Side-chain changes in a minibinder against a bacterial TIGR02436 family protein

The surface that this binder covered on its target, a bacterial TIGR02436 family protein, was entirely helical. It ran from a group of lysine and arginine side chains, across a stretch of small and nonpolar residues, to an edge bearing an arginine, a glutamate and a tyrosine. The 86-residue minibinder lay across it mainly with its third and fourth helices. All structures and changes in binding described here were computed, not measured.

Target sequence: MNNEKRGILLDKSYAFAVRIAKLAKFLRENNEYVLNRQLLRSGTSIGALIREAEYAQSLSDFISKLSIALKEANETNYWISLLYDTDYLDKKMKDSFEKDCNEIIAILITSIKTSKTKVKGKAS

Starting binder sequence: MSLEERILAIFDKYEGEIDDKTNKIFDKILEKQLKKLNPDTPLTEQVATLNKILPDIDEKVPNPSKGVNKVFIDLIALIVKVIKEH

Predicted complex (target, then binder):
Amino acid sequence: MNNEKRGILLDKSYAFAVRIAKLAKFLRENNEYVLNRQLLRSGTSIGALIREAEYAQSLSDFISKLSIALKEANETNYWISLLYDTDYLDKKMKDSFEKDCNEIIAILITSIKTSKTKVKGKAS
Amino acid sequence: MSLEERILAIFDKYEGEIDDKTNKIFDKILEKQLKKLNPDTPLTEQVATLNKILPDIDEKVPNPSKGVNKVFIDLIALIVKVIKEH
């Protein structure tokens, strides 16, 4: 992952964490406490993992951290869908959050693939 | 300020808006959850600690007052700040 893509991933995952935190505040103000915690945990873990991956001790460690971030991003989409299906989010909010999350997922997939190619080239 | 001090400051800010029984419950939750924090705690563990405090409050204070909800909102904001600062 080059420096520009790394900067984009860091910026997008932080901006997403901000949006997730604001959604968690909104849900709590509307007396939703259970799904709220799940969404907050998975949604803020994405950015934490991506930032911690900058300090990865190896390329394998970097791939591992981004792979966990990808798992958390997919889980976050699940909670967004469940909040929509239980009428805590309208379609506009659901689509907006999913769009942001899916952009992060796409960058994570590309970054993991590129990094795995570098691991194979190194071993060869 | 340390993450421990920042968390404690949030609870102190709203102490007067929250009943004494609930504040004593908060003291027990914080004693449990803050004991492993130190300057070398990795970001993921810092975020995990904050995300564990919230369900502990929900479990022990099932009908939260407005003051308790203000603590939640400030803790949520702190998660985001900690991520940005790292």

Each design was made from the best binder up to that point, the template, and compared with it. Changes always refer to the binder. Both chains started with a threonine at position 44, so I specify which is meant.

Seemingly, the T44S variant's predicted affinity for the target was about the same as the template's. The binder's T44, in helix 3, rested against the target's A48, L49 and E52 and hydrogen bonded to E52 through both backbone and side chain. Serine kept the hydrogen bonding but packed only against L49, which suggested that the threonine's methyl group contributed little. The template stayed as it was.

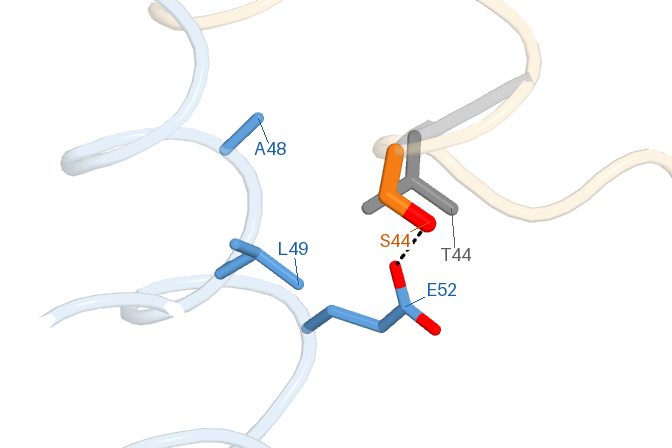
T44S beside the target's A48, L49 and E52, with the old side chain in gray, the new one in orange and target residues in blue. Here and below, any dashes link polar atoms that lie close in one sampled model; some don't hold up in repeat predictions, and the text doesn't count them.

Incorporating A77D was predicted to boost affinity greatly. The alanine, in helix 4, had made no lasting contact with the target, whereas the aspartate formed a salt bridge with the target's K25. The gain most likely came from giving an idle position a charge complementary to the nearby lysine. This design became the template.

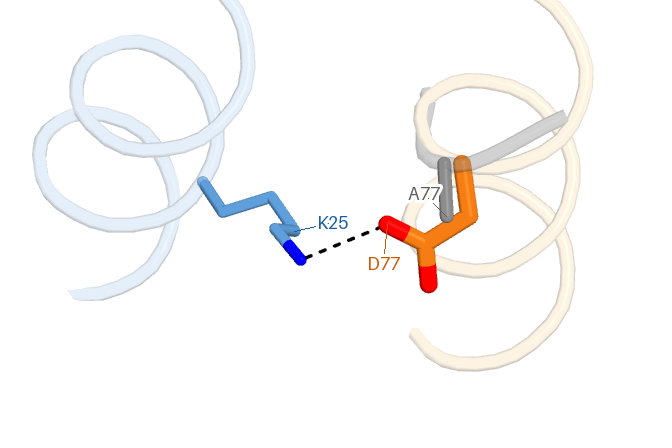
A77D and the target's K25.

The bottom line on I73D was improved predicted binding. One helical turn from D77, the isoleucine had lain against the target's K25, and the aspartate did the same. No new salt bridge appeared, so the contacts alone did not explain the gain, although a second carboxylate plausibly suited this positive neighborhood better than a hydrocarbon did. D73 was carried forward.

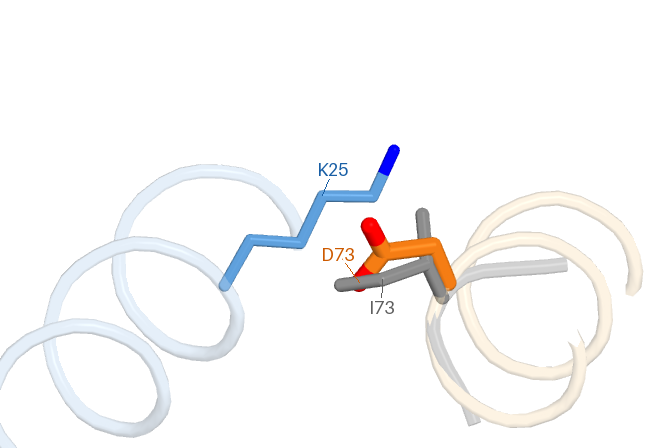
I73D and the target's K25.

The P42N variant of the binder roughly kept its modelled affinity. The loop proline had only grazed the target's E52, and asparagine settled more fully against it. That closer fit brought no hydrogen bond and apparently little else, so the template retained proline.

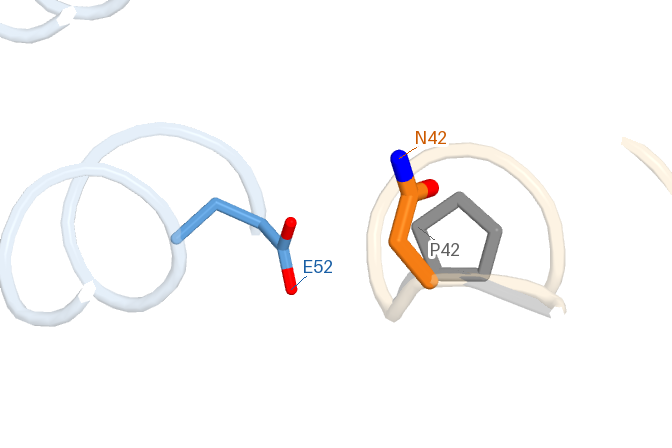
P42N and the target's E52.

Together, T44M and I76L left the protein a far weaker binder in the prediction. Methionine extended the packing of position 44 to the target's S45 and kept the backbone hydrogen bond to E52, but lost the one made by the hydroxyl. In helix 4, I76 had touched the target's A21, K25 and L40, and leucine no longer reached A21.

Other contacts shifted as well. The salt bridge to the target's K25 passed from D77 to D73, the binder's I79 came away from L40, and its D58 moved against the target's R28 and Y33. Either the missing hydroxyl or the altered branching at 76 could have been responsible, and neither change was kept.

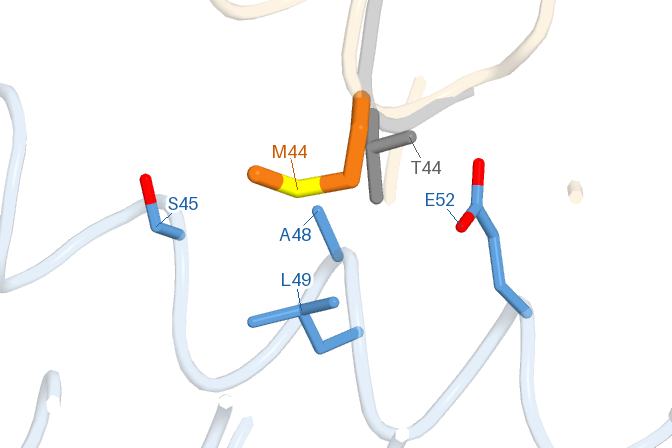
T44M with the target's S45, A48, L49 and E52.

The F72A variant's computed affinity appeared higher than the template's. Phenylalanine and alanine, in helix 4, both touched the target's R28, and after the change the binder's D58 and P64 also met the target's Y33. Removing the ring may have let this end of the binder settle differently, though the contact at position 72 itself offered no explanation. A72 went into the template.

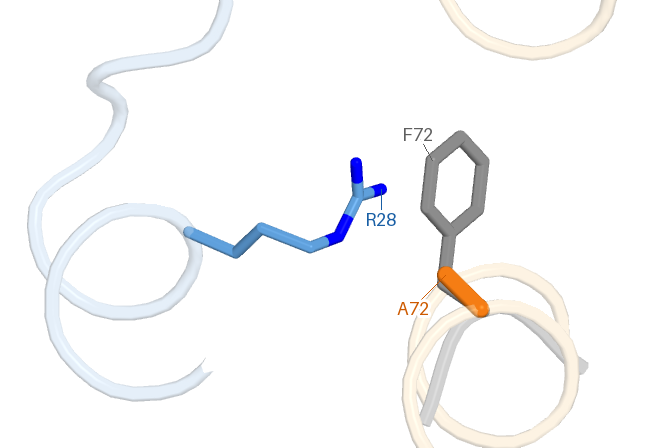
F72A and the target's R28.

Incorporating A72W was expected to leave affinity essentially unaltered. Tryptophan reached beyond the target's R28 to A24 and K25, and the binder's D58 gained packing against R28. Meanwhile the binder's P64 lost contact with Y33 and its I79 with L40, so gains and losses may have cancelled. Since the largest side chain did as well as alanine, bulk alone could not have been phenylalanine's drawback. Alanine stayed.

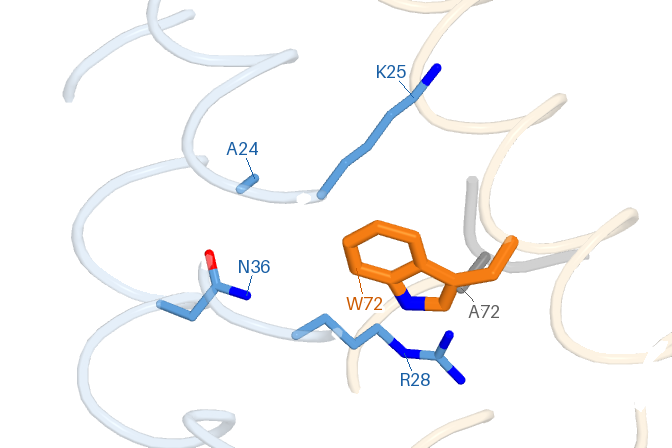
A72W with the target's A24, K25, R28 and N36.

For I76K combined with K84E, the bottom line was far poorer predicted binding. In the template, I76 sat against the target's A21, K25 and L40, and K84 lay along the target's Y14. The variant could not be placed reliably on the target, so there were no new contacts to read. A positive charge in a largely nonpolar site beside K25 was a reasonable suspect, but its effect could not be separated from that of K84E. Both changes were dropped.

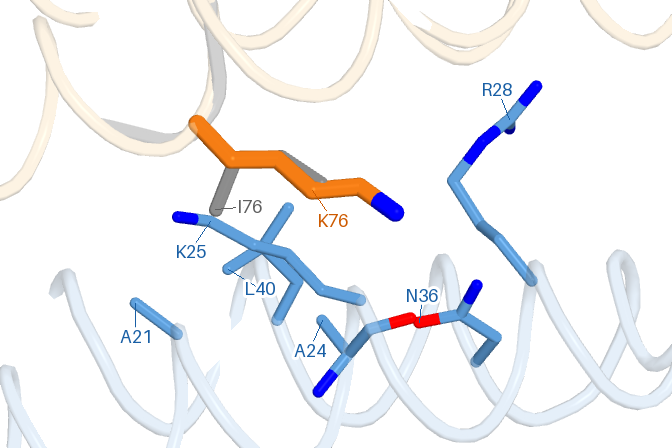
I76K, with the variant laid onto the template's pose, among the target's A21, A24, K25, R28, N36 and L40.

The variant carrying P64A and I83Y lost a great deal of predicted affinity. Alanine gave up the loop's contact with the target's Y33. Near the end of helix 4, I83 had packed against the target's Y14 and T44 while its backbone hydrogen bonded to R51. Tyrosine reached further, to A17, G47 and A48, and hydrogen bonded to the target's backbone at T44, G47 and A48.

However, the bond to R51 disappeared, as did the contacts of the binder's H86 with R51 and Y55 and of its L43 with E52. The ring may have made room for itself at its neighbors' expense, though P64A could have shared the blame. The template was unchanged.

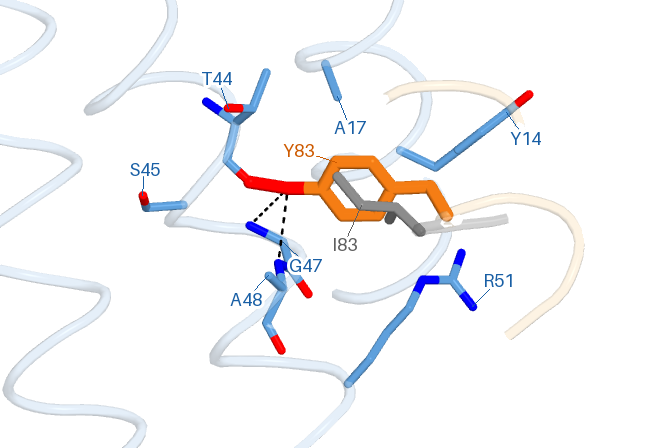
I83Y with the target's Y14, A17, T44, S45, G47, A48 and R51.

P42K left the protein about as good a binder as before, by prediction. Like asparagine earlier, lysine lay more closely against the target's E52 than proline had, but it formed no salt bridge and came near the like charge of the target's K65. This loop position seemed fairly indifferent to its side chain, and proline remained.

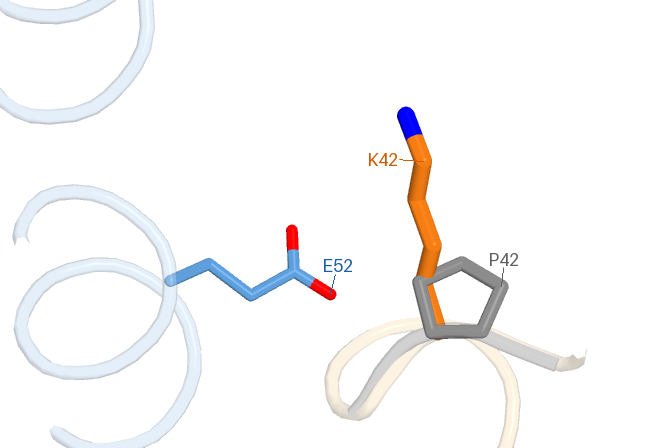
P42K and the target's E52.

Compared with the template's, the N51L variant's predicted affinity was far lower. The asparagine, in helix 3, had leaned on the target's R41 and hydrogen bonded to the target's T44. With leucine, no dependable arrangement of the complex emerged. Leucine is similar in size but differs in shape and has no polar group, so the site probably favored a compact polar side chain. N51 was retained.

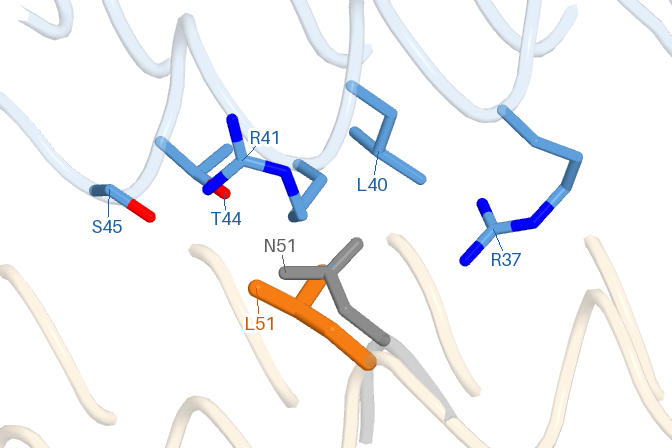
N51L, with the variant laid onto the template's pose, near the target's R37, L40, R41, T44 and S45.

Incorporating I76W was predicted to reduce affinity sharply. The binder's position on the target again became uncertain, this time with only residue 76 changed. The space that isoleucine filled between the target's A21, K25 and L40 was presumably too tight for an indole ring. A site selective for shape would also fit the earlier paired designs containing leucine and lysine here. The template kept I76.

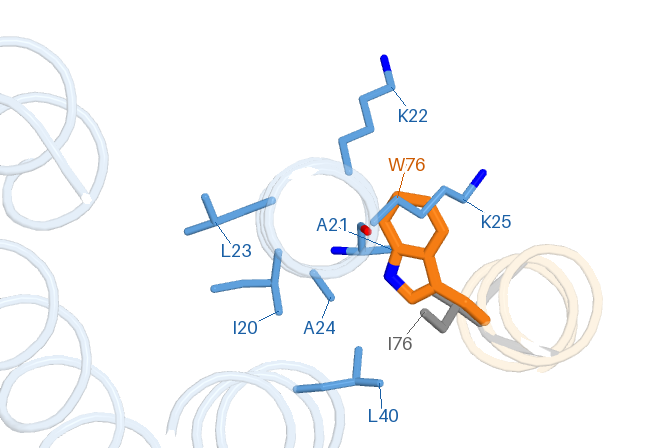
I76W, with the variant laid onto the template's pose, beside the target's I20 through K25 and L40.

The bottom line on P64I was that modelled binding was largely unaffected. Isoleucine took over proline's contact with the target's Y33, so either nonpolar side chain seemed to serve. Farther off, the binder's I83 lost touch with the target's Y14 at no evident cost. The change was not adopted.

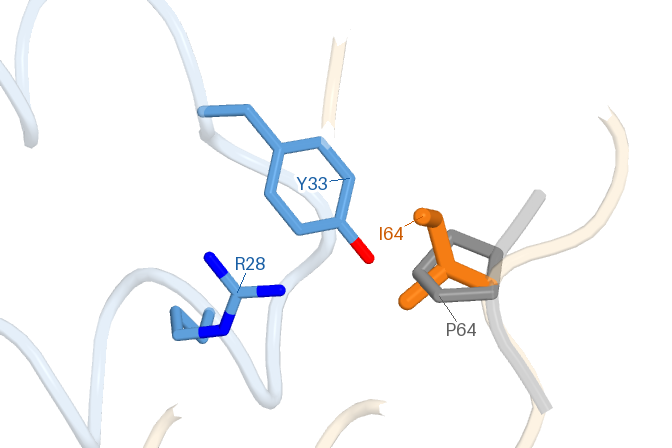
P64I with the target's R28 and Y33.

The I83V variant of the binder lost predicted affinity. Valine preserved the backbone hydrogen bond to the target's R51, but touched A48 in place of the target's Y14 and T44. Being one carbon shorter, it probably filled this site less completely. Isoleucine stayed.

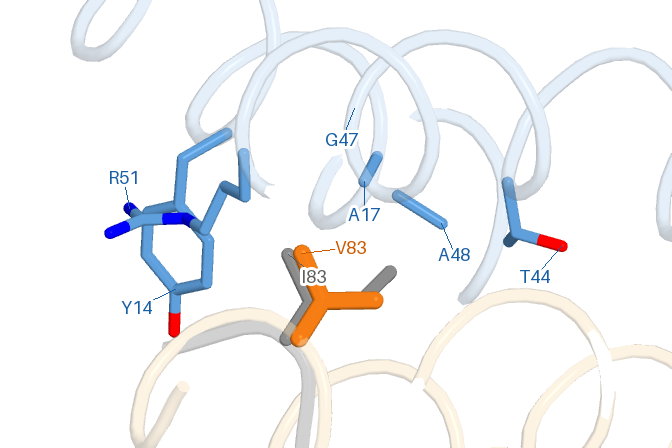
I83V with the target's Y14, A17, T44, G47, A48 and R51.

K52D and P55D together left the protein a stronger binder in the prediction. In helix 3, K52 had made no consistent contact and P55 had rested against the target's R37. Both aspartates formed salt bridges with the target's R41, and the binder's D58 gained packing and a salt bridge with R37. Better charge matching was the likely reason, perhaps helped by removing a proline from a helix, but neither change could be credited alone.

The binder's N51 also lost its hydrogen bond to the target's T44, which suggested that the earlier N51L result involved more than that bond. Both aspartates entered the template.

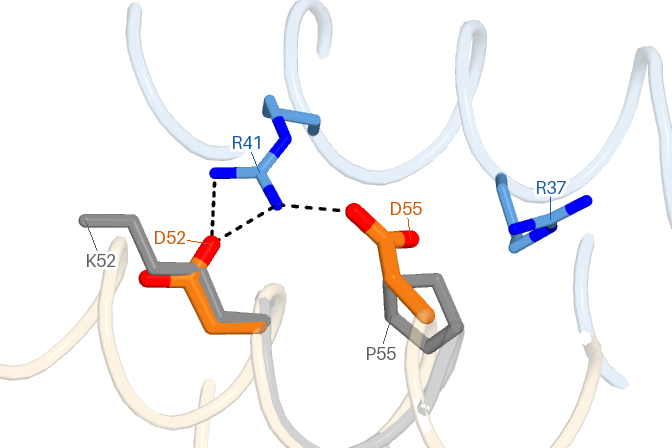
K52D and P55D with the target's R37 and R41.

The I83L variant's computed affinity seemed the same as the template's. Leucine kept the packing against the target's Y14 and the backbone bond to R51, while trading the target's T44 for A48. Elsewhere the binder's N51 regained its hydrogen bond and its H86 left the target's Y55. Set beside valine and tyrosine, this result pointed to a preference for an aliphatic side chain of isoleucine's size. The template kept I83.

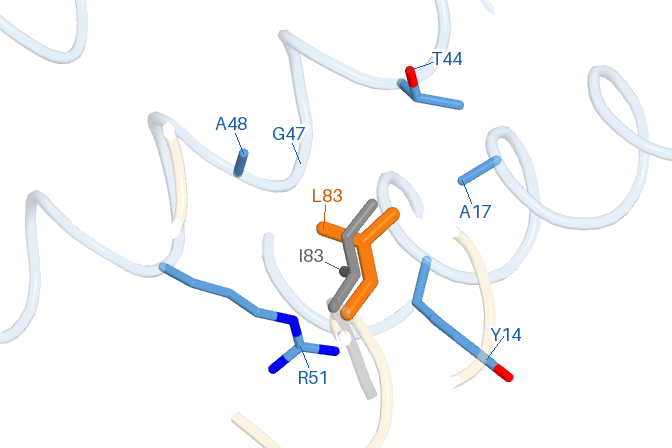
I83L with the target's Y14, A17, T44, G47, A48 and R51.

The best design overall carried K52D, P55D, F72A, I73D and A77D. It was predicted to bind far better than the starting binder, and its interface was modelled with confidence.

Final binder sequence: MSLEERILAIFDKYEGEIDDKTNKIFDKILEKQLKKLNPDTPLTEQVATLNDILDDIDEKVPNPSKGVNKVADDLIDLIVKVIKEH

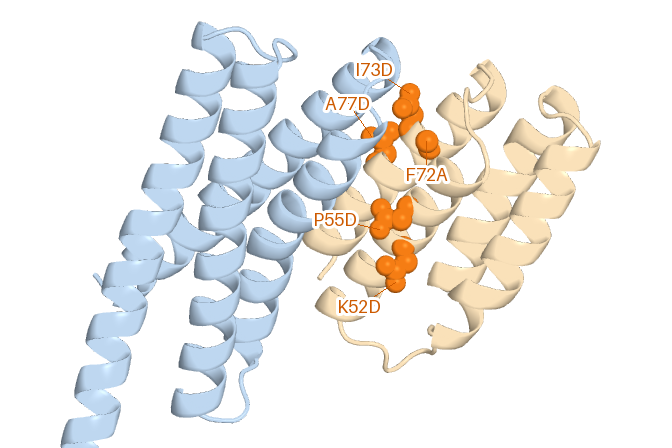
The final complex, with the target in pale blue, the binder in pale orange and the side chains that differ from the start as orange spheres.

The predictions favored acidic side chains facing the target's basic patch: binder positions 73 and 77 beside K25, 52 and 55 (tested only as a pair) beside R41, and the existing D58 between R28 and R37. Next to these, the binder's I76, I79, V80 and I83 formed a nonpolar ridge over the target's Y14, V18, A21, L40 and T44. Isoleucine was favored at 76, and isoleucine or leucine at 83, while 79 and 80 were never varied. On helix 3, the better designs kept asparagine at 51 and a small hydroxyl-bearing residue at 44 to hydrogen bond with the target's E52. Alanine sufficed at 72, and loop positions 42 and 64 tolerated the single changes tried without benefiting from them.

The predictions argued against tryptophan at binder position 76, leucine at 51 and valine at 83. Less certainly, because they came in pairs, they also disfavored T44M with I76L, I76K with K84E, and P64A with I83Y. Adding contacts with a bigger side chain was not enough by itself. The designs predicted to bind best left the aliphatic ridge intact and matched the target's positive charges alongside it.